# Fitting an antibody to a charged and oily surface

How does an antibody hold a surface where charged side chains lie beside oily ones? Charges need partners to repay the cost of leaving water, while hydrocarbon needs a close fit. The target posing this problem is an excisionase-family DNA-binding domain from Bacteroidales.

Target sequence: MKQSILIQQASLSDIEAVVRKVLDDILDDLKLQKSEDSIRLLTRTEAAKMLRISLPTLADWTRQGMIPAQRIGRRVLYAISDIENTLEGKKGGRKNG

Starting antibody variable domains: VH: EVQLQESGAELMKPGASVKISCKATGYTYGENYVEWIKQRPGHSLEWIGEIDMNEGKIYYNEKVKGKVTFTADASSNTAYMQLSSLTSEDSAVYYCARQEDSNYYWGQGTTLTVSS VL: DIELTQSPATLSVTPGDSVSLSCRASQSVGLGLHWYQQKSHESPRLLIKYASTRESGIPSRFSGSGSGTDFTLSINSVETEDFGVYFCQQVYSDPSTFGGGTKLDIK

A model of the two together, with the target as the first chain:
């Protein structure tokens, strides 16, 4: 009989911790961008890079209303605050306080 | 590294036509716009218009309608601006400015002199 | 067309001073305002895009603020290489337009 390999399954809390770490890293990068004062508008490429997603994914999120976009002239732009709000919503809701 | 190269200085007679080129010498990605800007000596900058290099859509300043024609060659990553029926008022430095996603580049300028 | 009025027309300063340049639009342009520096016989150089976002490679002593109709470019501790002409550009509506410029001179 083959010894059952002790399959180390990632617990739900382990998966949650990894997701939280990734989100915290993204939020830290956004705070570094905002440290230069004023509300900043990012291009699609800058926003996607900050979110660590593809441009098609960003477009899908924008079309679905998951992240607000601003249109100035013919450009589509994203405020850092809107990116942060979107990420806070994706971290799984309210924290106990 | 993306660099913009505009065509060289031109000396033209009134009534002639000229075609100015703006070639990017690197890779381009995603959003890709070229604007054309005119600067006469002693004057501020004047926006001539814009071409979306991916979709081919063209936007002109109404003040230059009929004077200016934009074209592009996507395979060589080159934008063109043709000026027709030249007058002394067309004497200026003409810049191309390129937006490639979040990166902005300006050409060195093409000096056009229209002299009778 | 949206008119951009820059003031002052000329600003004379000593290196090390901090300065503010004004750009006022004839109607709201939201955050659709860029700032450029142009030195003699050179192409314009983008400093600030969309009112407050500093372009890559631009020193942190440059900053932009404002929205709507009133915009400010600030230069903390002016350096000798900062002398030249500064333009604002609105990109909110066609035709895009530029201000008349502010010349930053050494005192």
């Amino acid at each position: 009989m083959k010894q059952s390999i002790l399959i180390q399954q990632a617990s739900l809390s382990d998966i949650e911790a990894v997701v939280r770490k990734v989100l915290d890293d993204i939020l830290d990068d956004l705070k570094l961008q905002k440290s230069e004062d004023s509300i900043r508008l990012l291009t699609r490429t800058e926003a996607a890079k900050m979110l660590r997603i593809s441009l098609p994914t960003l477009a899908d999120w924008t079309r679905q209303g998951m992240i607000p976009a601003q249109r100035i002239g013919r450009r589509v732009l994203y405020a850092i605050s809107d990116i942060e709000n979107t990420l806070e919503g994706k971290k799984g809701g309210r924290k106990n306080g | 590294e993306v660099q913009l190269q505009e065509s060289g200085a031109e000396l033209m007679k009134p009534g002639a036509s000229v075609k100015i080129s703006c070639k990017a010498t690197g890779y381009t990605y995603g959003e890709n716009y070229v604007e054309w800007i005119k600067q006469r000596p002693g004057h501020s900058l004047e926006w001539i218009g814009e071409i979306d290099m991916n979709e081919g859509k063209i936007y002109y300043n109404e003040k230059v309608k009929g004077k200016v024609t934009f074209t592009a060659d996507a395979s060589s990553n080159t934008a063109y601006m043709q000026l027709s029926s030249l007058t002394s008022e067309d004497s200026a430095v003409y810049y191309c400015a390129r937006q490639e996603d979040s990166n902005y580049y300006w050409g060195q300028g093409t000096t056009l002199t229209v002299s009778s | 067309d949206i008119e951009l009025t820059q003031s002052p027309a000329t600003l004379s300063v000593t290196p090390g001073d901090s300065v503010s340049l004004s750009c006022r639009a004839s109607q709201s342009v939201g955050l659709g305002l860029h700032w450029y520096q142009q030195k003699s016989h050179e192409s314009p150089r983008l400093l600030i895009k969309y009112a407050s976002t500093r372009e890559s490679g631009i020193p942190s002593r440059f900053s932009g603020s404002g929205s709507g109709t009133d915009f400010t470019l600030s230069i903390n501790s002016v350096e000798t290489e900062d002398f030249g002409v500064y333009f604002c550009q609105q990109v909110y509506s066609d035709p895009s337009t530029f201000g008349g410029g502010t010349k930053l001179d050494i005192k």

Numbering is sequential along each chain. All structures and effects here come from computation, not from experiment.

At the start, heavy-chain E50 forms salt bridges with target R74 and R75, light-chain D94 with R74, and heavy-chain E31 with R44. Light-chain Y50 lies against target L41, I72 and L77. Each step alters the best design so far, called the parent.

## CDR-H3 and the light-chain edge

What do heavy-chain S102G and Y104F, both in CDR-H3, do? The pair is predicted to be beneficial, and this design becomes the parent. S102 grazes target T43 and E46, glycine grazes only T43, and position 104 makes no lasting contact either way. The antibody shifts, and salt bridges appear from heavy-chain E35 to target R75 and from heavy-chain D101 to R44. Glycine may let the loop settle differently, though neither substitution is tested alone.

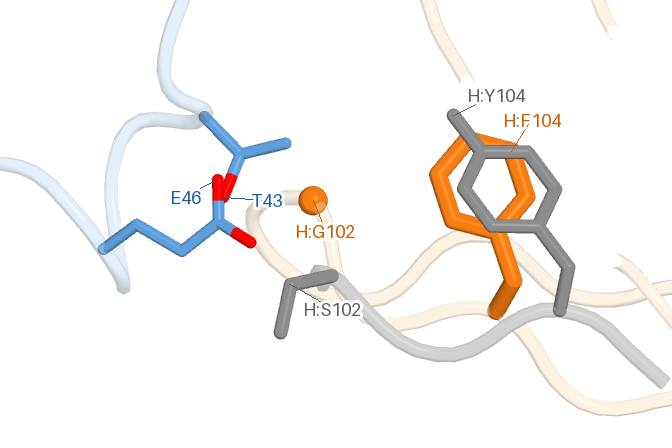
Heavy-chain S102G and Y104F near target T43 and E46, with old side chains gray, new ones orange and target residues blue. Only one of the repeated predictions is pictured each time, with dashes for its possible hydrogen bonds; a bond that most other predictions lack is treated as absent in the text.

How about light-chain L31I in CDR-L1 with T53S in CDR-L2? They are predicted to be neutral, so the parent stays. Position 31 trades target I39 and L41 for I72, and the hydrogen bond from position 53 moves from the backbone of L41 to that of I39. Each keeps its chemical character and finds a new partner, which may explain the tolerance.

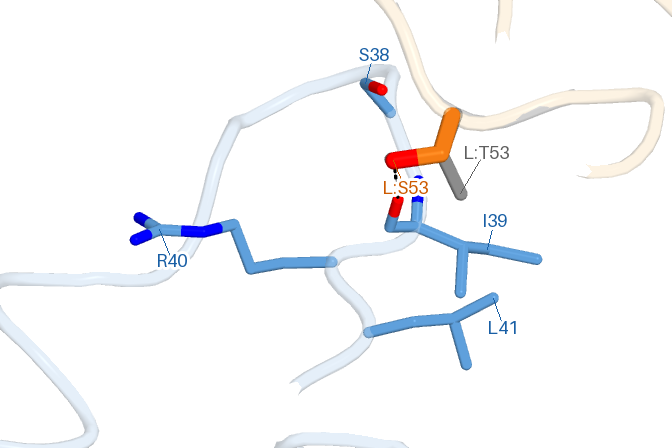
Light-chain T53S by target S38, I39, R40 and L41, with the old binder laid onto the new pose.

## The arginine loop and its neighbors

What if heavy-chain Y59D in CDR-H2 joins light-chain S52E in CDR-L2? The result is expected to be a weaker binder. Y59 rests against target R74, which aspartate only brushes. E52 keeps serine's hydrogen bond to the target I39 backbone and adds packing there, but the heavy-chain E35 bridge to R75 is lost. A short acid may be a poor replacement for a ring beside arginine, despite its opposite charge.

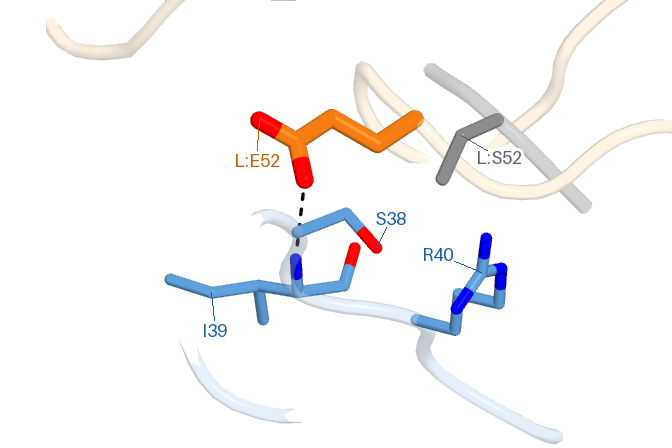
Light-chain S52E beside target S38, I39 and R40.

Where do heavy-chain E50D in CDR-H2 and light-chain Y50F in CDR-L2 lead? They are predicted to be strongly deleterious, and no reliable complex emerges. In the parent, E50 reaches target R74 and R75, while Y50 covers L41, I72 and L77. Aspartate is a carbon shorter and may not reach the arginines; phenylalanine keeps the ring but lacks the hydroxyl.

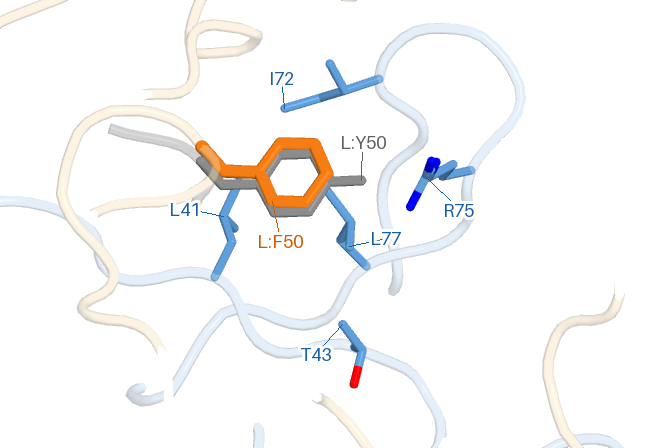
Light-chain Y50F with target L41, T43, I72, R75 and L77.

What follows from light-chain S52A in CDR-L2 and D94W in CDR-L3? A much weaker binder is expected. Alanine cannot make serine's hydrogen bond to the target I39 backbone. Tryptophan packs against target R74 but gives up aspartate's salt bridge, and heavy-chain E35 and E50 also lose their bridges to R75. Packing seems unable to replace these polar bonds.

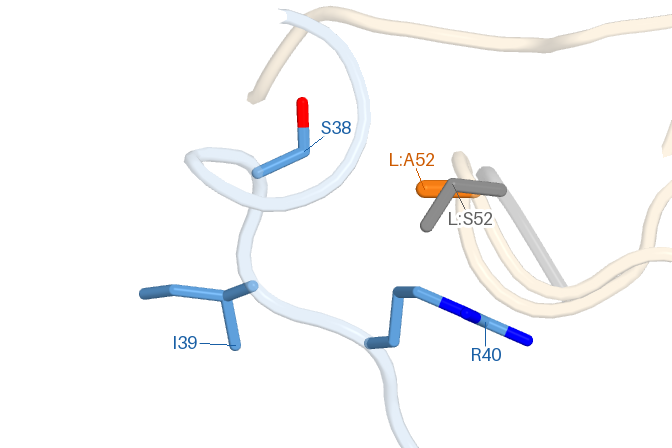
Light-chain S52A near target S38, I39 and R40.

Now take heavy-chain Y33L in CDR-H1 together with heavy-chain Y59D: how do they fare? The prediction is strongly deleterious, with no dependable placement on the target. Y33 had lain against target R75 and hydrogen-bonded to the R74 backbone, while Y59 flanked R74. Flat rings suit arginine's flat charged group, and both are now gone.

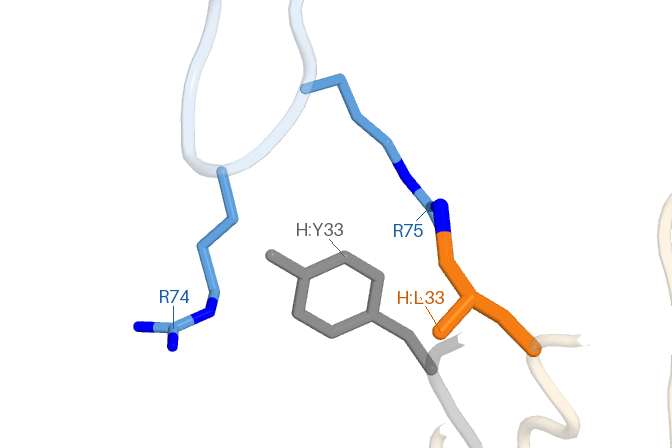
Heavy-chain Y33L beside target R74 and R75.

And heavy-chain Y33P with light-chain G32R in CDR-L1? This design is expected to be a far weaker binder, and its position on the target is unresolved. Proline offers neither tyrosine's aromatic face nor its hydroxyl. G32 just grazes target I72, so arginine there may add unwelcome bulk and positive charge near an already basic loop.

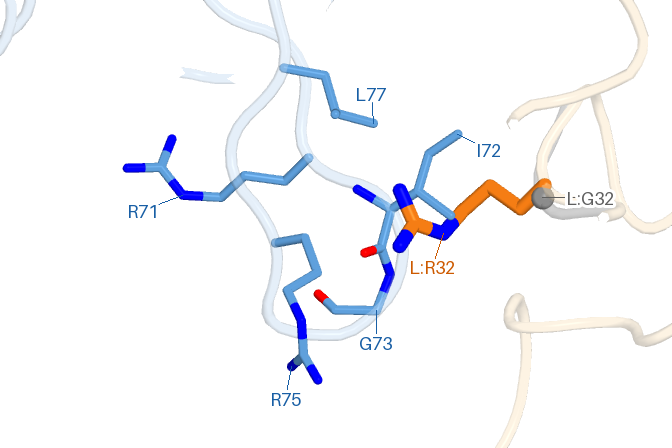
Light-chain G32R, laid onto the earlier design's pose, near target R71, I72, G73, R75 and L77.

What happens with heavy-chain Y33G and, in CDR-H3, N103V? The combination is predicted to be deleterious. Glycine loses tyrosine's hold on target R74 and R75, and heavy-chain E35 again parts from R75. N103 had packed against target T45, whereas valine merely skims T43. The missing ring is a plausible cause, though valine may contribute.

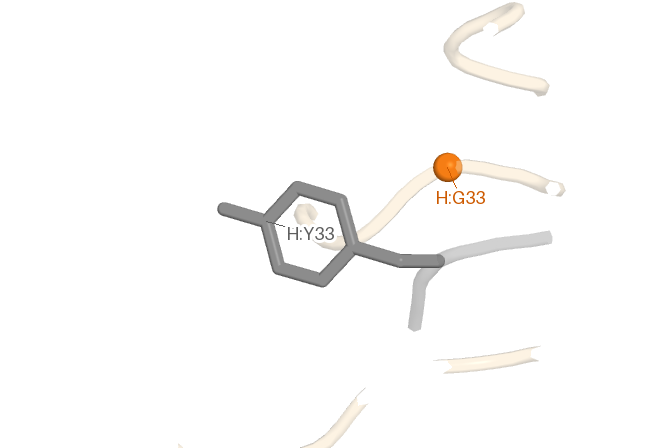
Heavy-chain Y33G, with the old binder laid onto the new pose and no target residue close enough to draw.

## The hydrophobic patch and nearby helices

How does the interface take heavy-chain G102L with light-chain Y50N? A much weaker binder is expected. Leucine adds packing on target L41 and T43, but asparagine keeps only L41 and I72 from tyrosine's patch, leaving L77. The antibody shifts, and heavy-chain D101 lets go of target R44 and T45. Leucine may crowd the loop, and a small polar amide is probably poor cover for an oily surface.

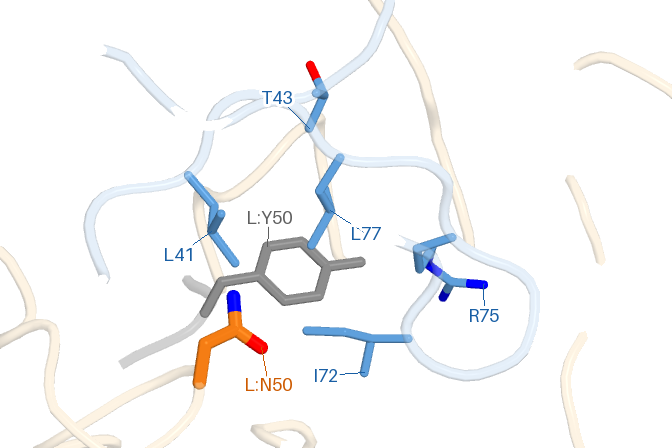
Light-chain Y50N with target L41, T43, I72, R75 and L77.

What does heavy-chain Y29L in CDR-H1 do alongside light-chain Y50F? Together they are predicted to be deleterious. Y29 touches target L55 and P56, and leucine loses that contact. F50 still covers target L41, I72 and L77, so the hydroxyl is unnecessary for this packing. That points suspicion toward position 29 here, and toward heavy-chain E50D earlier, without proving either case.

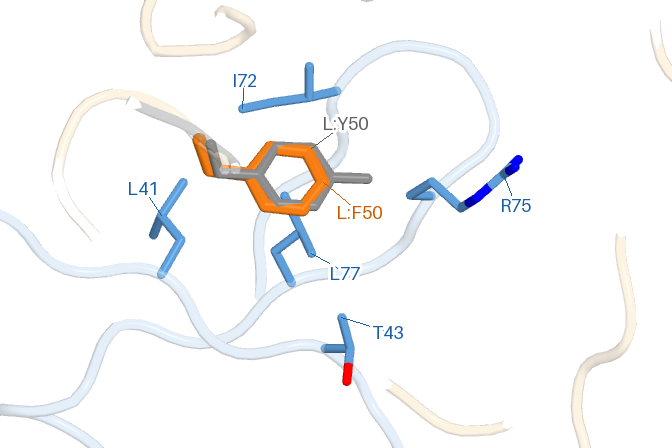
Light-chain Y50F among target L41, T43, I72, R75 and L77.

What comes of heavy-chain E31M and Y33N, both in CDR-H1? The design is expected to be a far weaker binder. E31 had packed against target R44 and hydrogen-bonded to the V76 backbone; methionine makes no lasting contact. N33 scarcely reaches target R75, the antibody moves, and heavy-chain Q99 loses its hydrogen bond to R75. The loop seems to need a polar group, a ring, or both.

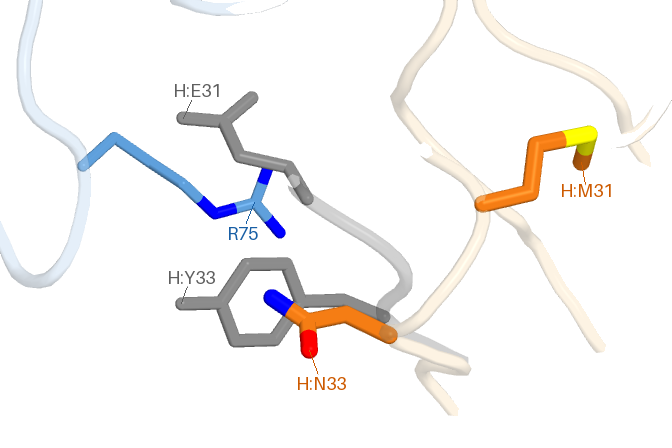
Heavy-chain E31M and Y33N near target R75, with the old binder laid onto the new pose.

What about heavy-chain D101Y in CDR-H3 with light-chain Y50W? These substitutions are predicted to be deleterious. Y101 surrenders aspartate's bridge to target R44 and its backbone hydrogen bonds with T45, instead packing on T45, E46 and K49 and hydrogen-bonding to K49. W50 keeps the hydrophobic patch and also touches target R75. The antibody shifts, perhaps to accommodate the larger rings, so added contact need not mean a better fit.

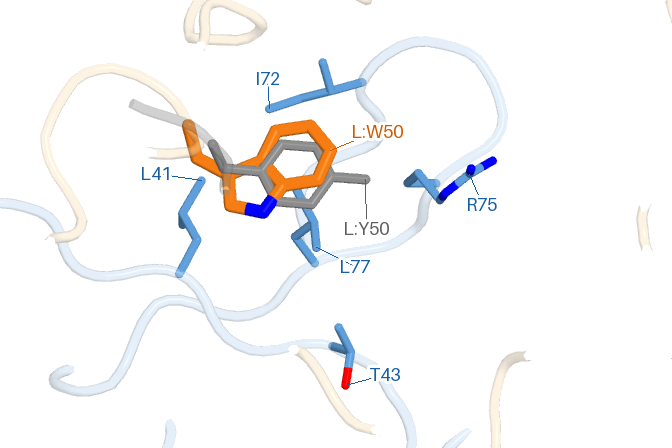
Light-chain Y50W with target L41, T43, I72, R75 and L77.

## The CDR3 loops and surrounding polar contacts

How do heavy-chain N103L in CDR-H3 and light-chain Y92F in CDR-L3 fare? This design is expected to be a stronger binder and becomes the parent. L103 gives up asparagine's packing on target T45 and only brushes E46. F92, like tyrosine, grazes target I72 and G73. Heavy-chain D101 loses its bonds to target R44 and T45, pairing with K49 in the new parent. These contacts do not readily explain the gain.

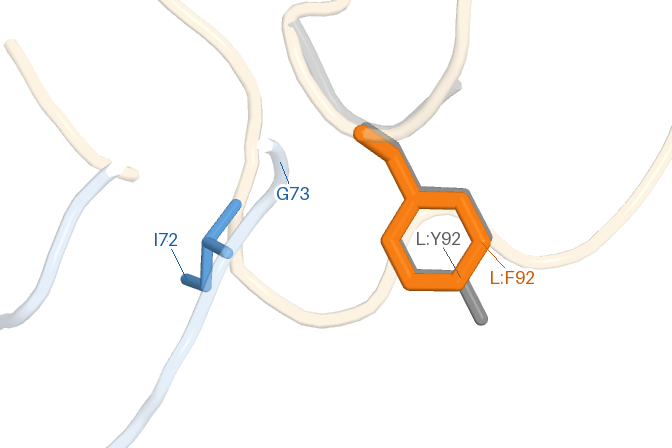
Light-chain Y92F near target I72 and G73.

What is the effect of heavy-chain E35P in CDR-H1 with light-chain D94N? It is predicted to be strongly deleterious. E35 had bridged to target R75 and D94 to R74; neither replacement keeps a steady contact. The antibody shifts, heavy-chain E50 loses both arginines, and heavy-chain Y33 leaves R75. The acids appear to work as a network, although proline could also distort the antibody locally.

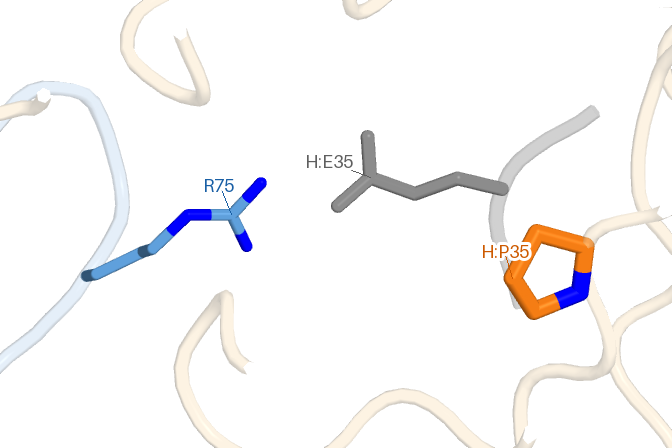
Heavy-chain E35P beside target R75.

How do heavy-chain D101N and, in CDR-L3, light-chain V91A turn out? A far weaker binder is expected, with no trustworthy pose. Asparagine lacks the charge that pairs D101 with target K49. V91 only skims target I72 and G73, but may help shape its loop. Either loss could be responsible.

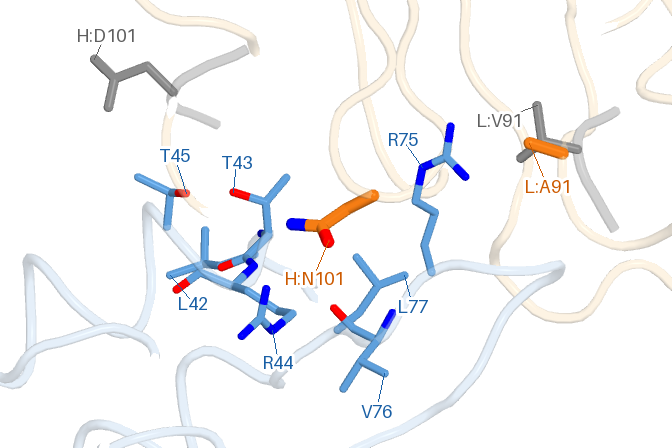
Heavy-chain D101N and light-chain V91A, laid onto the earlier design's pose, with target residues including T43, R44, T45 and R75.

What do light-chain S52E and T53V do in CDR-L2? They are predicted to be deleterious. Position 52 swaps its hydrogen bond to the target I39 backbone for one to S38. Valine matches threonine's shape and packs on target R40 and L41, but cannot hydrogen-bond to the L41 backbone. Small hydroxyl side chains seem better suited to this exposed backbone.

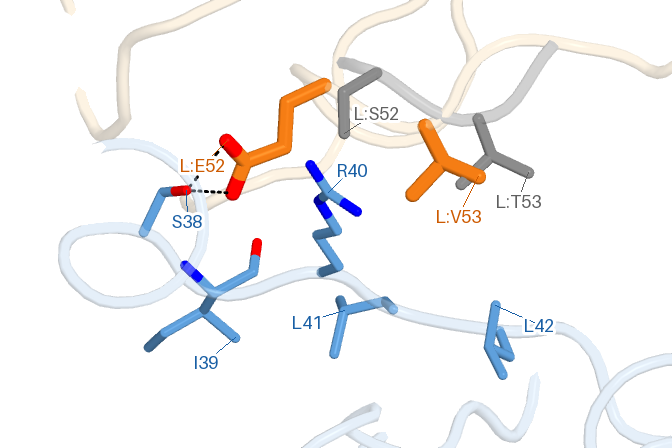
Light-chain S52E and T53V along target S38, I39, R40, L41 and L42.

## What the target wants

The best design carries heavy-chain S102G, N103L and Y104F with light-chain Y92F. It is expected to be a much stronger binder than the start, with moderate confidence in its modelled interface.

Final sequences: VH: EVQLQESGAELMKPGASVKISCKATGYTYGENYVEWIKQRPGHSLEWIGEIDMNEGKIYYNEKVKGKVTFTADASSNTAYMQLSSLTSEDSAVYYCARQEDGLFYWGQGTTLTVSS VL: DIELTQSPATLSVTPGDSVSLSCRASQSVGLGLHWYQQKSHESPRLLIKYASTRESGIPSRFSGSGSGTDFTLSINSVETEDFGVYFCQQVFSDPSTFGGGTKLDIK

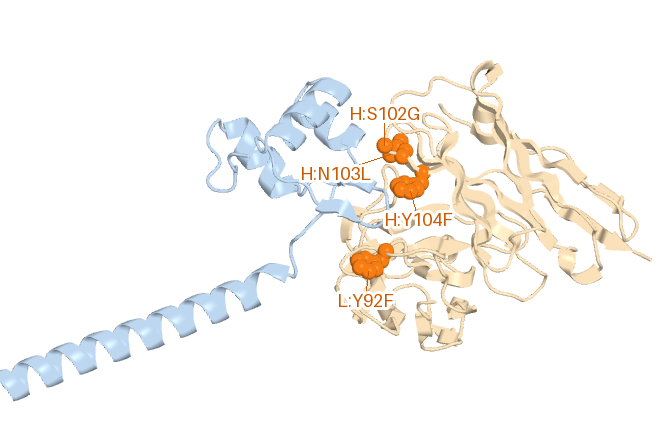
The final complex, with the target pale blue, the binder pale orange and side chains that differ from the start as orange spheres.

The predictions favor surrounding target R74 and R75 with acids at heavy-chain E35 and E50 and light-chain D94, flanked by heavy-chain Y33 and Y59, with a hydrogen bond from heavy-chain Q99. Heavy-chain E31 and D101 supply further acids for target R44 and K49. Light-chain Y50 provides a ring for target L41, I72 and L77, while hydroxyls at light-chain 52 and 53 meet the I39 and L41 backbone.

They disfavor shortening or neutralizing those acids, removing the rings, or adding bulk at heavy-chain 101 and 102 or light-chain 32 and 50. Because substitutions come in pairs, each preference remains an inference. The predicted gains come from the margins of the interface, with the charged and aromatic core left in place.